The target is cytokinin riboside 5'-monophosphate phosphoribohydrolase, a flowering-plant enzyme that releases active cytokinin hormones. Its sequence here, which may be only one domain of the protein, is: MHQRKAEMARHSDAFIALPGGYGTLEELLEVITWAQLGIHNKPVGLLNVDGYYNSLLAFIDKAVEDGFIQPYQRHIFVSAPNAKDLVQKLEVI

The binder is a nanobody of 115 residues, starting from: QLQLVESGGGLVQAGGSMRLSCAASRNVANLHRGWHRQAPGKQRELVAKIHLGRTGYADSVKGRFTISRDNTKNTVYLQMNSLKVEDTAVYYCAALDIRENELYWGQGTQVTVSS

Folding the sequences together gives this model.
């Protein structure tokens, strides 16, 4: 699983999670936590190509419903099925 | 779903002022709102954004443009002062509904700054 950690893209203006395995998920959750703590103010995006992250998104939404994640914490990141749509959303936040 | 309508564009001389409006078809007080522009032959770029009283601006317009909103009218404004010829573009308003993961655009309004 180590060989897929580089799937998380970083830019001067945003963090973007590409499709990947445990290393990508670890980094995604780490940058979400950093935003919750105020360590950074950069937007966070999830590139959901071909529905790759649909199950993760559903799990996070259930965690919100069950009270483990507050609604404002869920809204730290946005997702889109392609890079162009994702960048447009990231620019508005 | 959500419709955004820009107004207030037109022709203005360099150094002049203009105010754009973006009316939303429903209550959007909690959505991220913004203004973007696209000059001929260029990619669309962020100009200004507002969410819950927090604002942000592109470096090229800081100090000259001000974004604001009136929640009672579901309307966002862009006050543009000290206009330059390079501000000539089609201006689009945007609204992002993070809960629904939906980005909405208006049809755009032309701003032309003449020297």
């Amino acid at each position: 699983m180590h060989q897929r950690k580089a799937e998380m893209a970083r830019h001067s203006d945003a963090f973007i999670a590409l499709p990947g395995g445990y290393g990508t998920l670890e980094e995604l959750l780490e940058v979400i936590t950093w935003a919750q703590l105020g360590i950074h103010n950069k937007p966070v995006g999830l590139l959901n190509v071909d529905g790759y992250y649909n199950s993760l998104l559903a799990f996070i939404d259930k965690a919100v419903e069950d009270g483990f994640i507050q609604p404002y914490q869920r809204h730290i990141f946005v997702s889109a099925p392609n890079a162009k749509d994702l960048v447009q959303k990231l620019e508005v936040i | 779903q959500l419709q955004l309508v820009e107004s207030g564009g037109g022709l203005v001389q360099a150094g002049g002022s203009m105010r754009l409006s973006c009316a939303a078809s429903r209550n959007v007080a909690n959505l991220h709102r913004g203004w973007h522009r696209q000059a001929p032959g260029k990619q669309r770029e962020l100009v200004a954004k507002i969410h819950l009283g927090r604002t942000g601006y592109a470096d090229s317009v800081k100090g000259r443009f001000t974004i604001s909103r009136d929640n009672t009218k579901n309307t966002v404004y862009l006050q543009m002062n000290s206009l330059k010829v390079e501000d000539t573009a089609v201006y689009y308003c945007a609204a992002l509904d993070i809960r629904e993961n939906e980005l909405y655009w208006g049809q755009g309004t032309q701003v032309t700054v003449s020297s």

The site runs from target His75 to Ile93 and includes helical segments on either side of a short strand at Val78 and Ser79. Residues are numbered sequentially along each chain, with no antibody scheme. All structures and outcomes below are computed, and none has been tested experimentally. Each round applies one or more swaps to the best design so far, called the reference. The first reference is the starting design, which has no reliable placement on the target.

Round 1 combines His32Tyr+Arg54Gly+Gly56Ser+Arg99Glu across all three binding loops (CDRs), where the original contacts are unknown. The computed result is weaker binding. The variant cannot be placed either, so no contact explains the loss.

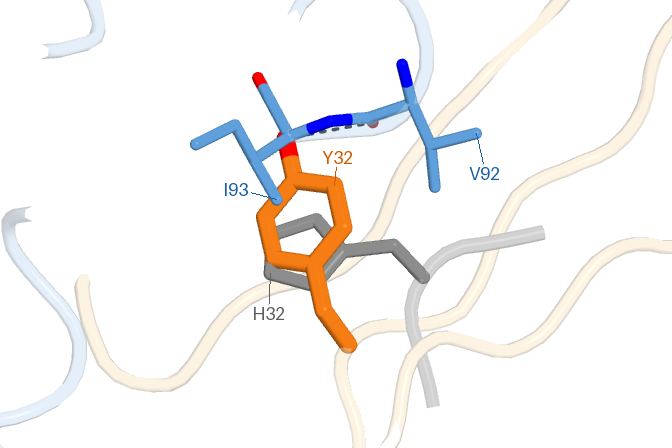
His32Tyr beside target Val92 and Ile93, with the old side chain gray, the new one orange and target residues blue. Throughout, dashed lines are the polar contacts of just the one model drawn; some don't hold up in repeat predictions, and the text doesn't count them.

Round 2 makes Leu103Gln in CDR3, again with no known partner for the old residue. On evaluation, the swap hurts predicted binding. The pose stays unresolved, although the result suggests a preference for a nonpolar side chain here.

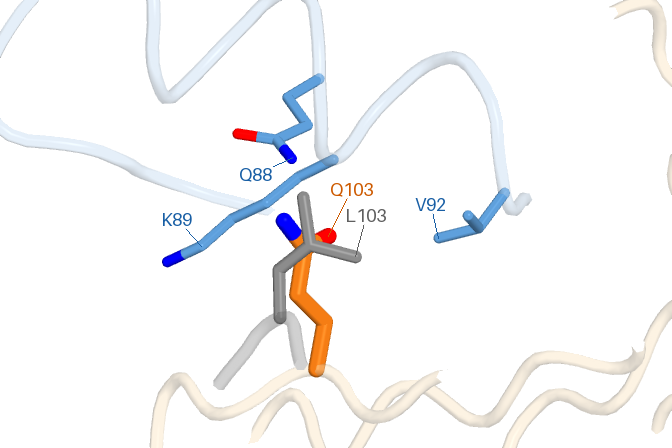
Leu103Gln with target Gln88, Lys89 and Val92.

Round 3 takes His32Tyr alone, at a CDR1 position whose contacts are still undefined. It appears to impair modelled binding. No dependable pose emerges, but the larger ring is evidently unfavorable even without the other swaps of round 1.

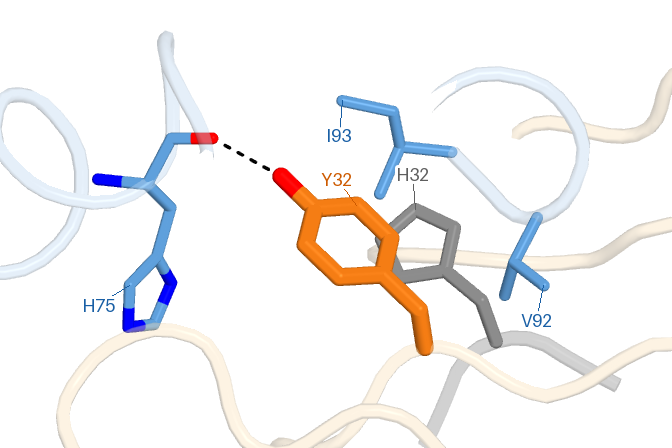
His32Tyr with target His75, Val92 and Ile93.

Round 4, Gly56Ala, adds a methyl group to a CDR2 residue with no assigned contacts. The change seems to do nothing to predicted binding and is not kept. Ala56 makes no consistent contact with the target, which probably explains the indifference.

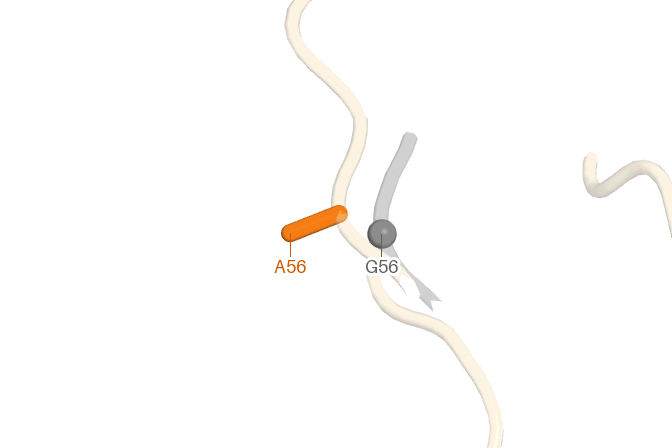
Gly56Ala, with no target residue near enough to draw.

Round 5, Asn101His, replaces a CDR3 amide of undetermined contacts with a ring. The variant is expected to bind less tightly than the reference. It has no trustworthy placement, leaving the cause open.

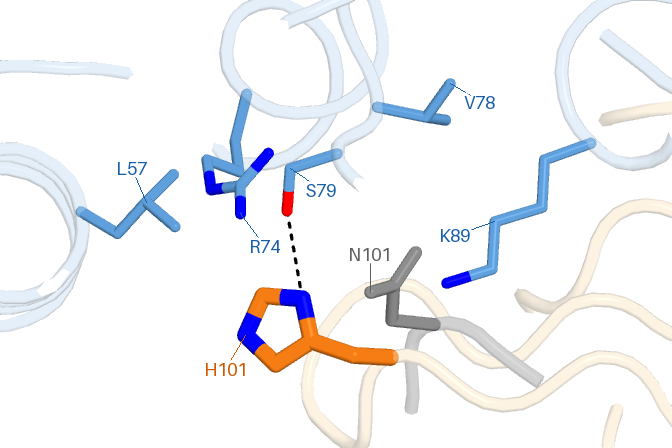
Asn101His with target Val78, Ser79 and Lys89.

Round 6 makes Ala94Val at the base of CDR3, where the alanine has no established partner. Computed binding is tighter, and the variant becomes the reference. The nanobody now takes a defined pose, with its Val94 against target Val92. The branched side chain plausibly closes a small hydrophobic gap.

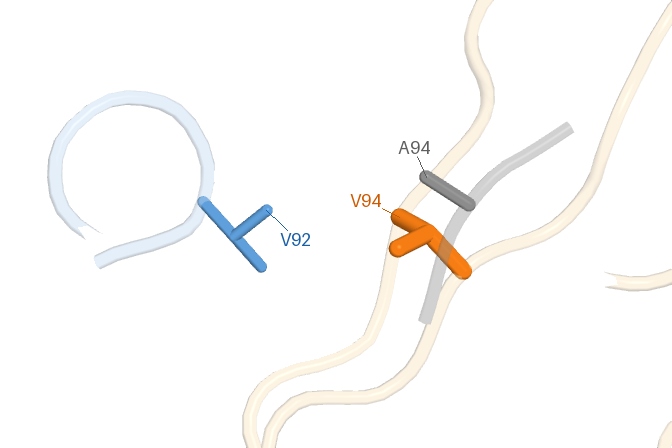
Ala94Val with target Val92.

Round 7 combines Asn30Arg+His32Asp+Val94Ile+Ile98Leu. In the reference, Asn30 grazes target His75, while His32 hydrogen-bonds to His75 and rests against it and Ile93. Binder Val94 meets target Val92, and Ile98 lies on His75 and Val78. Evaluated together, the swaps hurt predicted binding. The defined pose is lost, and no single swap can be blamed.

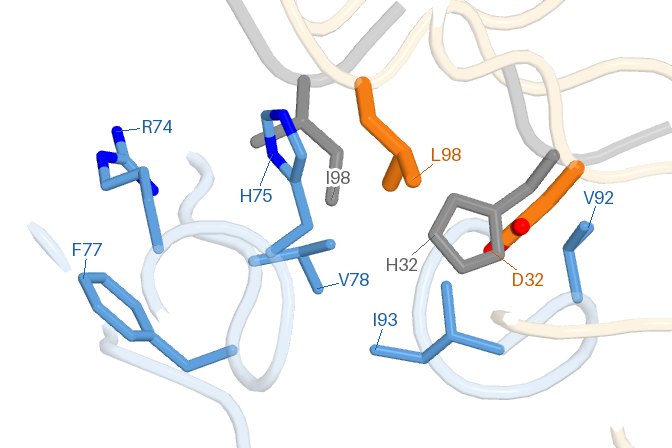
Ile98Leu and His32Asp with target His75, Val78, Val92 and Ile93.

Round 8 makes Asn101Trp. The asparagine hydrogen-bonds to the backbone of target Ser79 and engages Lys89 through both its side chain and its backbone. The swap appears to impair modelled binding severely. No reliable pose remains, probably because a bulky indole cannot reproduce the small amide's bonding geometry.

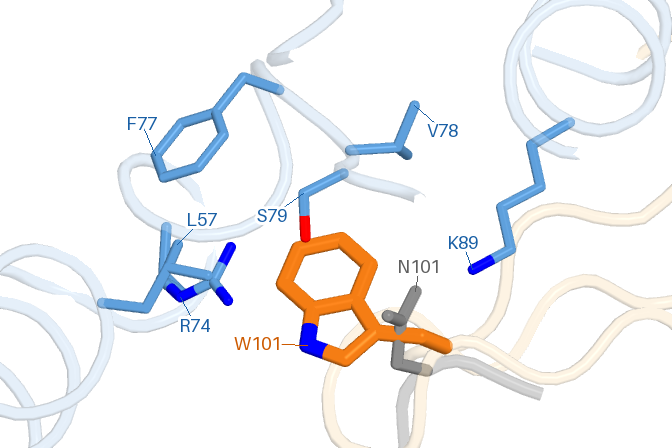
Asn101Trp with target Val78, Ser79 and Lys89.

Round 9 alters CDR3 with Val94Trp+Leu96Gln+Ile98Leu+Asn101Tyr. The old hydrophobic residues cover target Val92, Lys89, His75 and Val78, while the asparagine bonds to Ser79 and Lys89. The change seems to hurt greatly in the prediction, and the binder cannot be placed. Another ring at position 101 fits the earlier losses, though the other swaps may contribute.

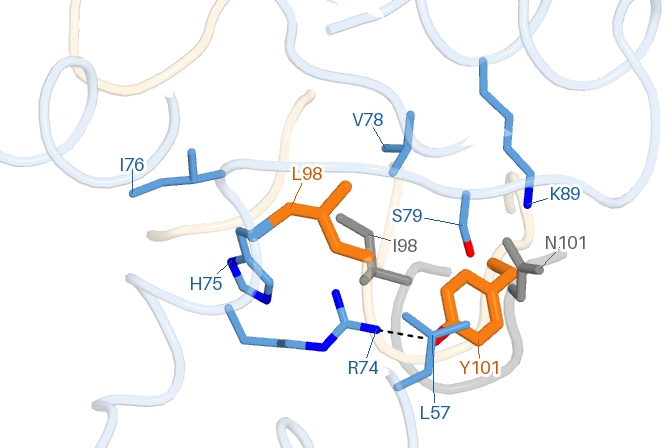
Asn101Tyr and Ile98Leu with target His75, Val78, Ser79 and Lys89.

Round 10, Ile98Arg, replaces the CDR3 residue lying against target His75 and Val78. The variant is expected to bind far more tightly than the reference and takes its place. Arg98 hydrogen-bonds to the backbone of target His75 and Ile76 and leans on Ile93. Its long side chain likely delivers hydrogen-bond donors to carbonyls that isoleucine cannot satisfy.

Neighboring contacts also adjust. Binder His32 gains packing with target Val92 but loses its bond to His75, and binder Lys49 moves its bond from the backbone of Ile93 to that of Glu91. Framework Leu46 now meets Glu91, while binder His51 leaves His75.

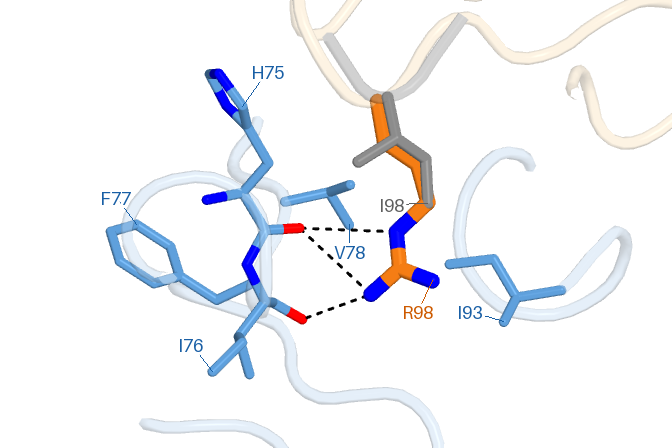
Ile98Arg, with the old binder laid onto the new pose, beside target His75, Ile76, Val78 and Ile93.

Round 11 combines Val28Ile+Arg33Val+Val94Ala+Glu102Arg. Val94 sits against target Val92, which Arg33 only brushes, and the other two residues have no persistent contact. Computation gives tighter binding, so all four swaps carry forward, including the return to alanine. Arg102 grazes target Lys89, while Ile28, Val33 and Ala94 make no lasting contact. Binder Leu96 gains packing with Val92, and Trp105 loses it with target Gln88. Leu96 may thus take over the role of Val94, but the contacts do not clearly explain the gain or assign it to one swap.

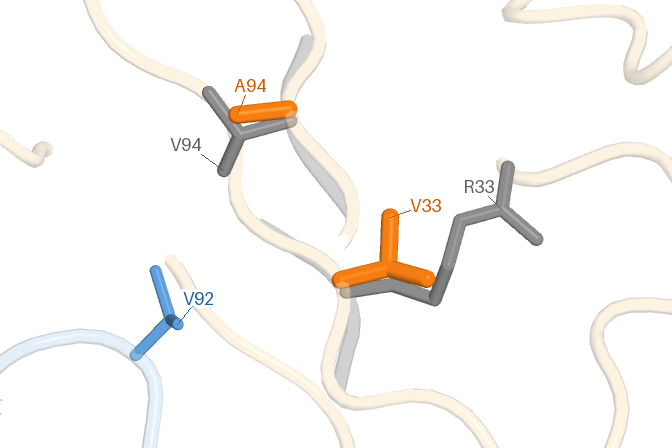
Val94Ala and Arg33Val with target Val92.

Round 12 makes His32Lys+Gly34Trp+Lys49Asn+Asn101Lys. His32 and Lys49 bond to the backbone of target Val92 and Glu91, respectively, Gly34 lightly touches Val92, and Asn101 bridges Ser79 and Lys89. On evaluation, the set hurts predicted binding badly, leaving no credible pose. Disturbing several hydrogen bonds at once is a likely cause, perhaps with crowding from the tryptophan.

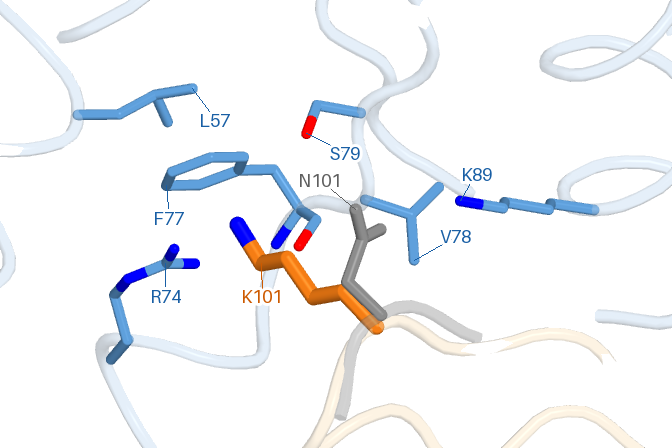
Asn101Lys, with the variant laid onto the earlier pose, beside target Val78, Ser79 and Lys89.

Round 13, Leu96Phe, enlarges a CDR3 residue nestled among target Lys89, Val92 and Ile93. It appears to impair modelled binding sharply. Phe96 keeps those partners and adds Val78, but binder Asn101 stops packing against Ser79. The ring may be too large for the space, disturbing the loop despite touching more of the target.

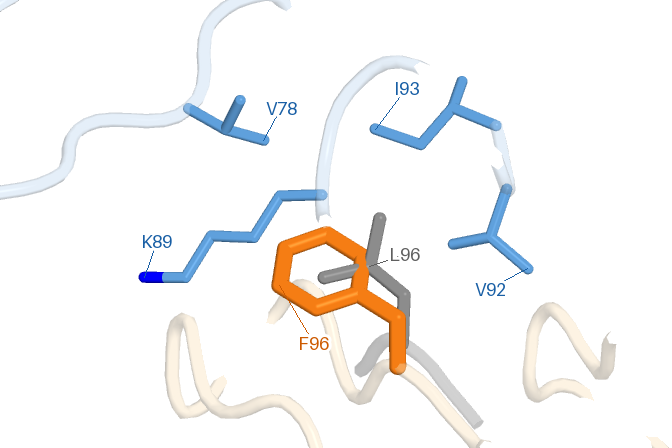
Leu96Phe with target Val78, Lys89, Val92 and Ile93.

Round 14 combines Arg98Leu+Arg99Thr+Asn101Tyr+Leu103Gly. Arg98 bonds to target His75 and Ile76, Arg99 rests on His75, Asn101 holds Ser79 and Lys89, and Leu103 covers Gln88 and Lys89. The change seems to hurt predicted binding heavily. The pose becomes indeterminate, presumably because much of the CDR3 contact surface is replaced together.

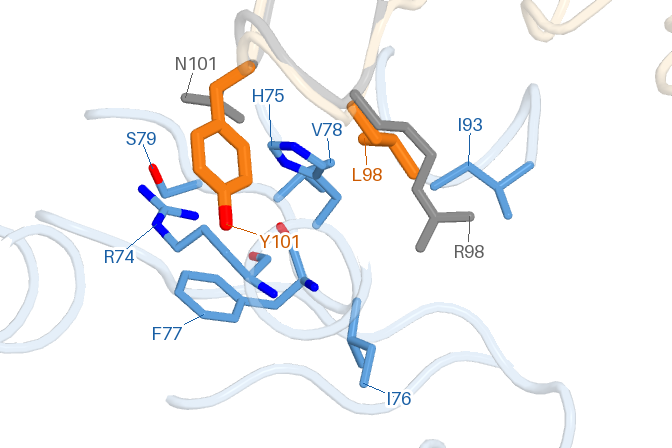
Asn101Tyr and Arg98Leu, with the variant laid onto the earlier pose, beside target His75, Ile76 and Ser79.

Round 15 makes His32Phe+Leu96Met+Arg99Gly+Arg102Lys. His32 and Leu96 share target Val92 and Ile93, Arg99 lies on His75, and Arg102 skims Lys89, another partner of Leu96. The variant is expected to bind less tightly than the reference. Phe32 retains the packing without the hydrogen bond to Val92, and Met96 additionally reaches Val78. Gly99 scarcely meets His75, Lys102 has no stable contact, and the backbone of binder Arg98 loses its bond to His75. The lost hydrogen bonds may outweigh the added packing, although no swap is isolated.

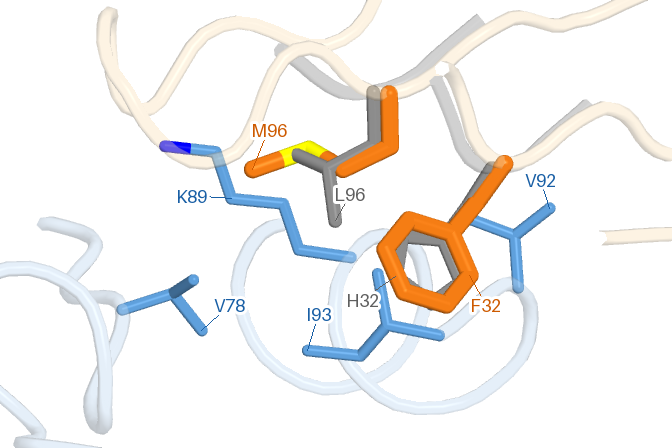
Leu96Met and His32Phe with target Val78, Lys89, Val92 and Ile93.

Round 16, His32Arg, replaces the ring that contacts target Val92 and Ile93 and bonds to the Val92 backbone. Computed binding is much weaker. Arg32 keeps the packing but bonds to the Ile93 backbone instead. Binder Trp105 regains target Gln88, while the Arg98 backbone again releases His75. The position seems to need histidine's particular size and bonding geometry.

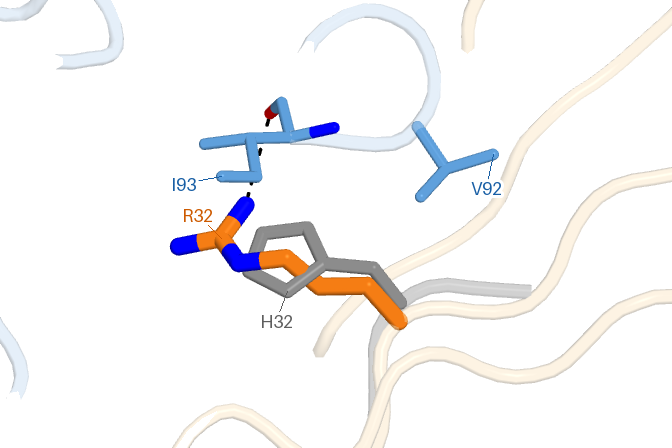
His32Arg with target Val92 and Ile93.

Round 17, Arg98Asn, shortens the side chain that bonds to the backbone of target His75 and Ile76. On evaluation, it greatly hurts predicted binding. Asn98 bonds to target Arg74, His75 and Phe77 and lies against His75, Phe77 and Val78, but the pose shifts. Binder Asn30 meets target Tyr72, Leu31 and His32 engage His75, and the hydrogen bonds from binder His32 to Val92 and His36 to Glu91 disappear. The shorter residue may satisfy its own bonds only by drawing the nanobody away from the target's terminal helix.

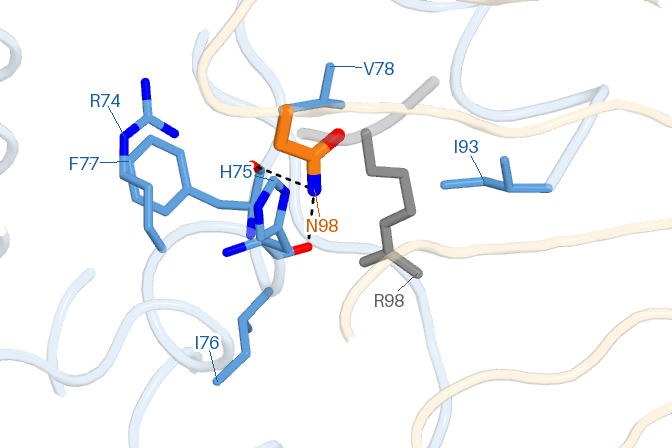
Arg98Asn with target Arg74, His75, Ile76, Phe77 and Val78.

The best design overall is the reference from round 11, which carries Val28Ile+Arg33Val+Ile98Arg+Glu102Arg relative to the start. It has a confidently modelled interface and far better predicted binding than the starting design. Its sequence is: QLQLVESGGGLVQAGGSMRLSCAASRNIANLHVGWHRQAPGKQRELVAKIHLGRTGYADSVKGRFTISRDNTKNTVYLQMNSLKVEDTAVYYCAALDRRENRLYWGQGTQVTVSS

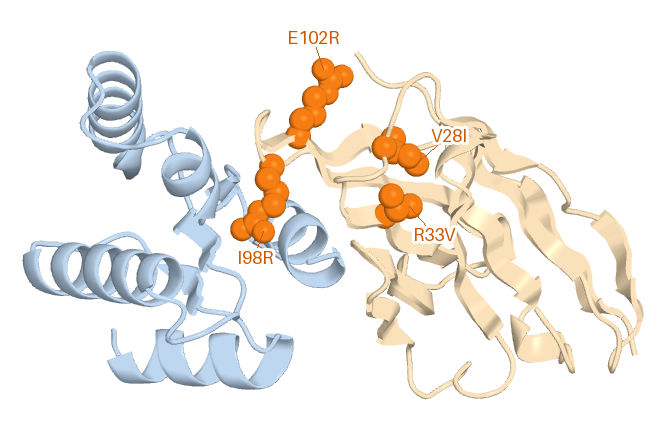
The final complex, with the target pale blue, the binder pale orange and side chains that differ from the start as orange spheres.

The predictions favor a binder that hydrogen-bonds to this target's exposed backbone around a compact hydrophobic patch. In CDR3, that means a long donor, arginine, at position 98 for target His75 and Ile76, and a small amide at 101 for Ser79 and Lys89. Leucines at 96 and 103 cover the surface from target Gln88 to Ile93, while Arg99 rests on His75. Binder His32 bonds to the Val92 backbone, and His36, Leu46 and Lys49 gather around target Glu91, though these three are never varied alone. Valine at 94 helps in the starting background but is dispensable in the best design, where Leu96 covers Val92. The predictions disfavor rings at 101, phenylalanine at 96, glutamine at 103, asparagine at 98, and tyrosine or arginine at 32, and they give little reward for new contacts that displace existing hydrogen bonds.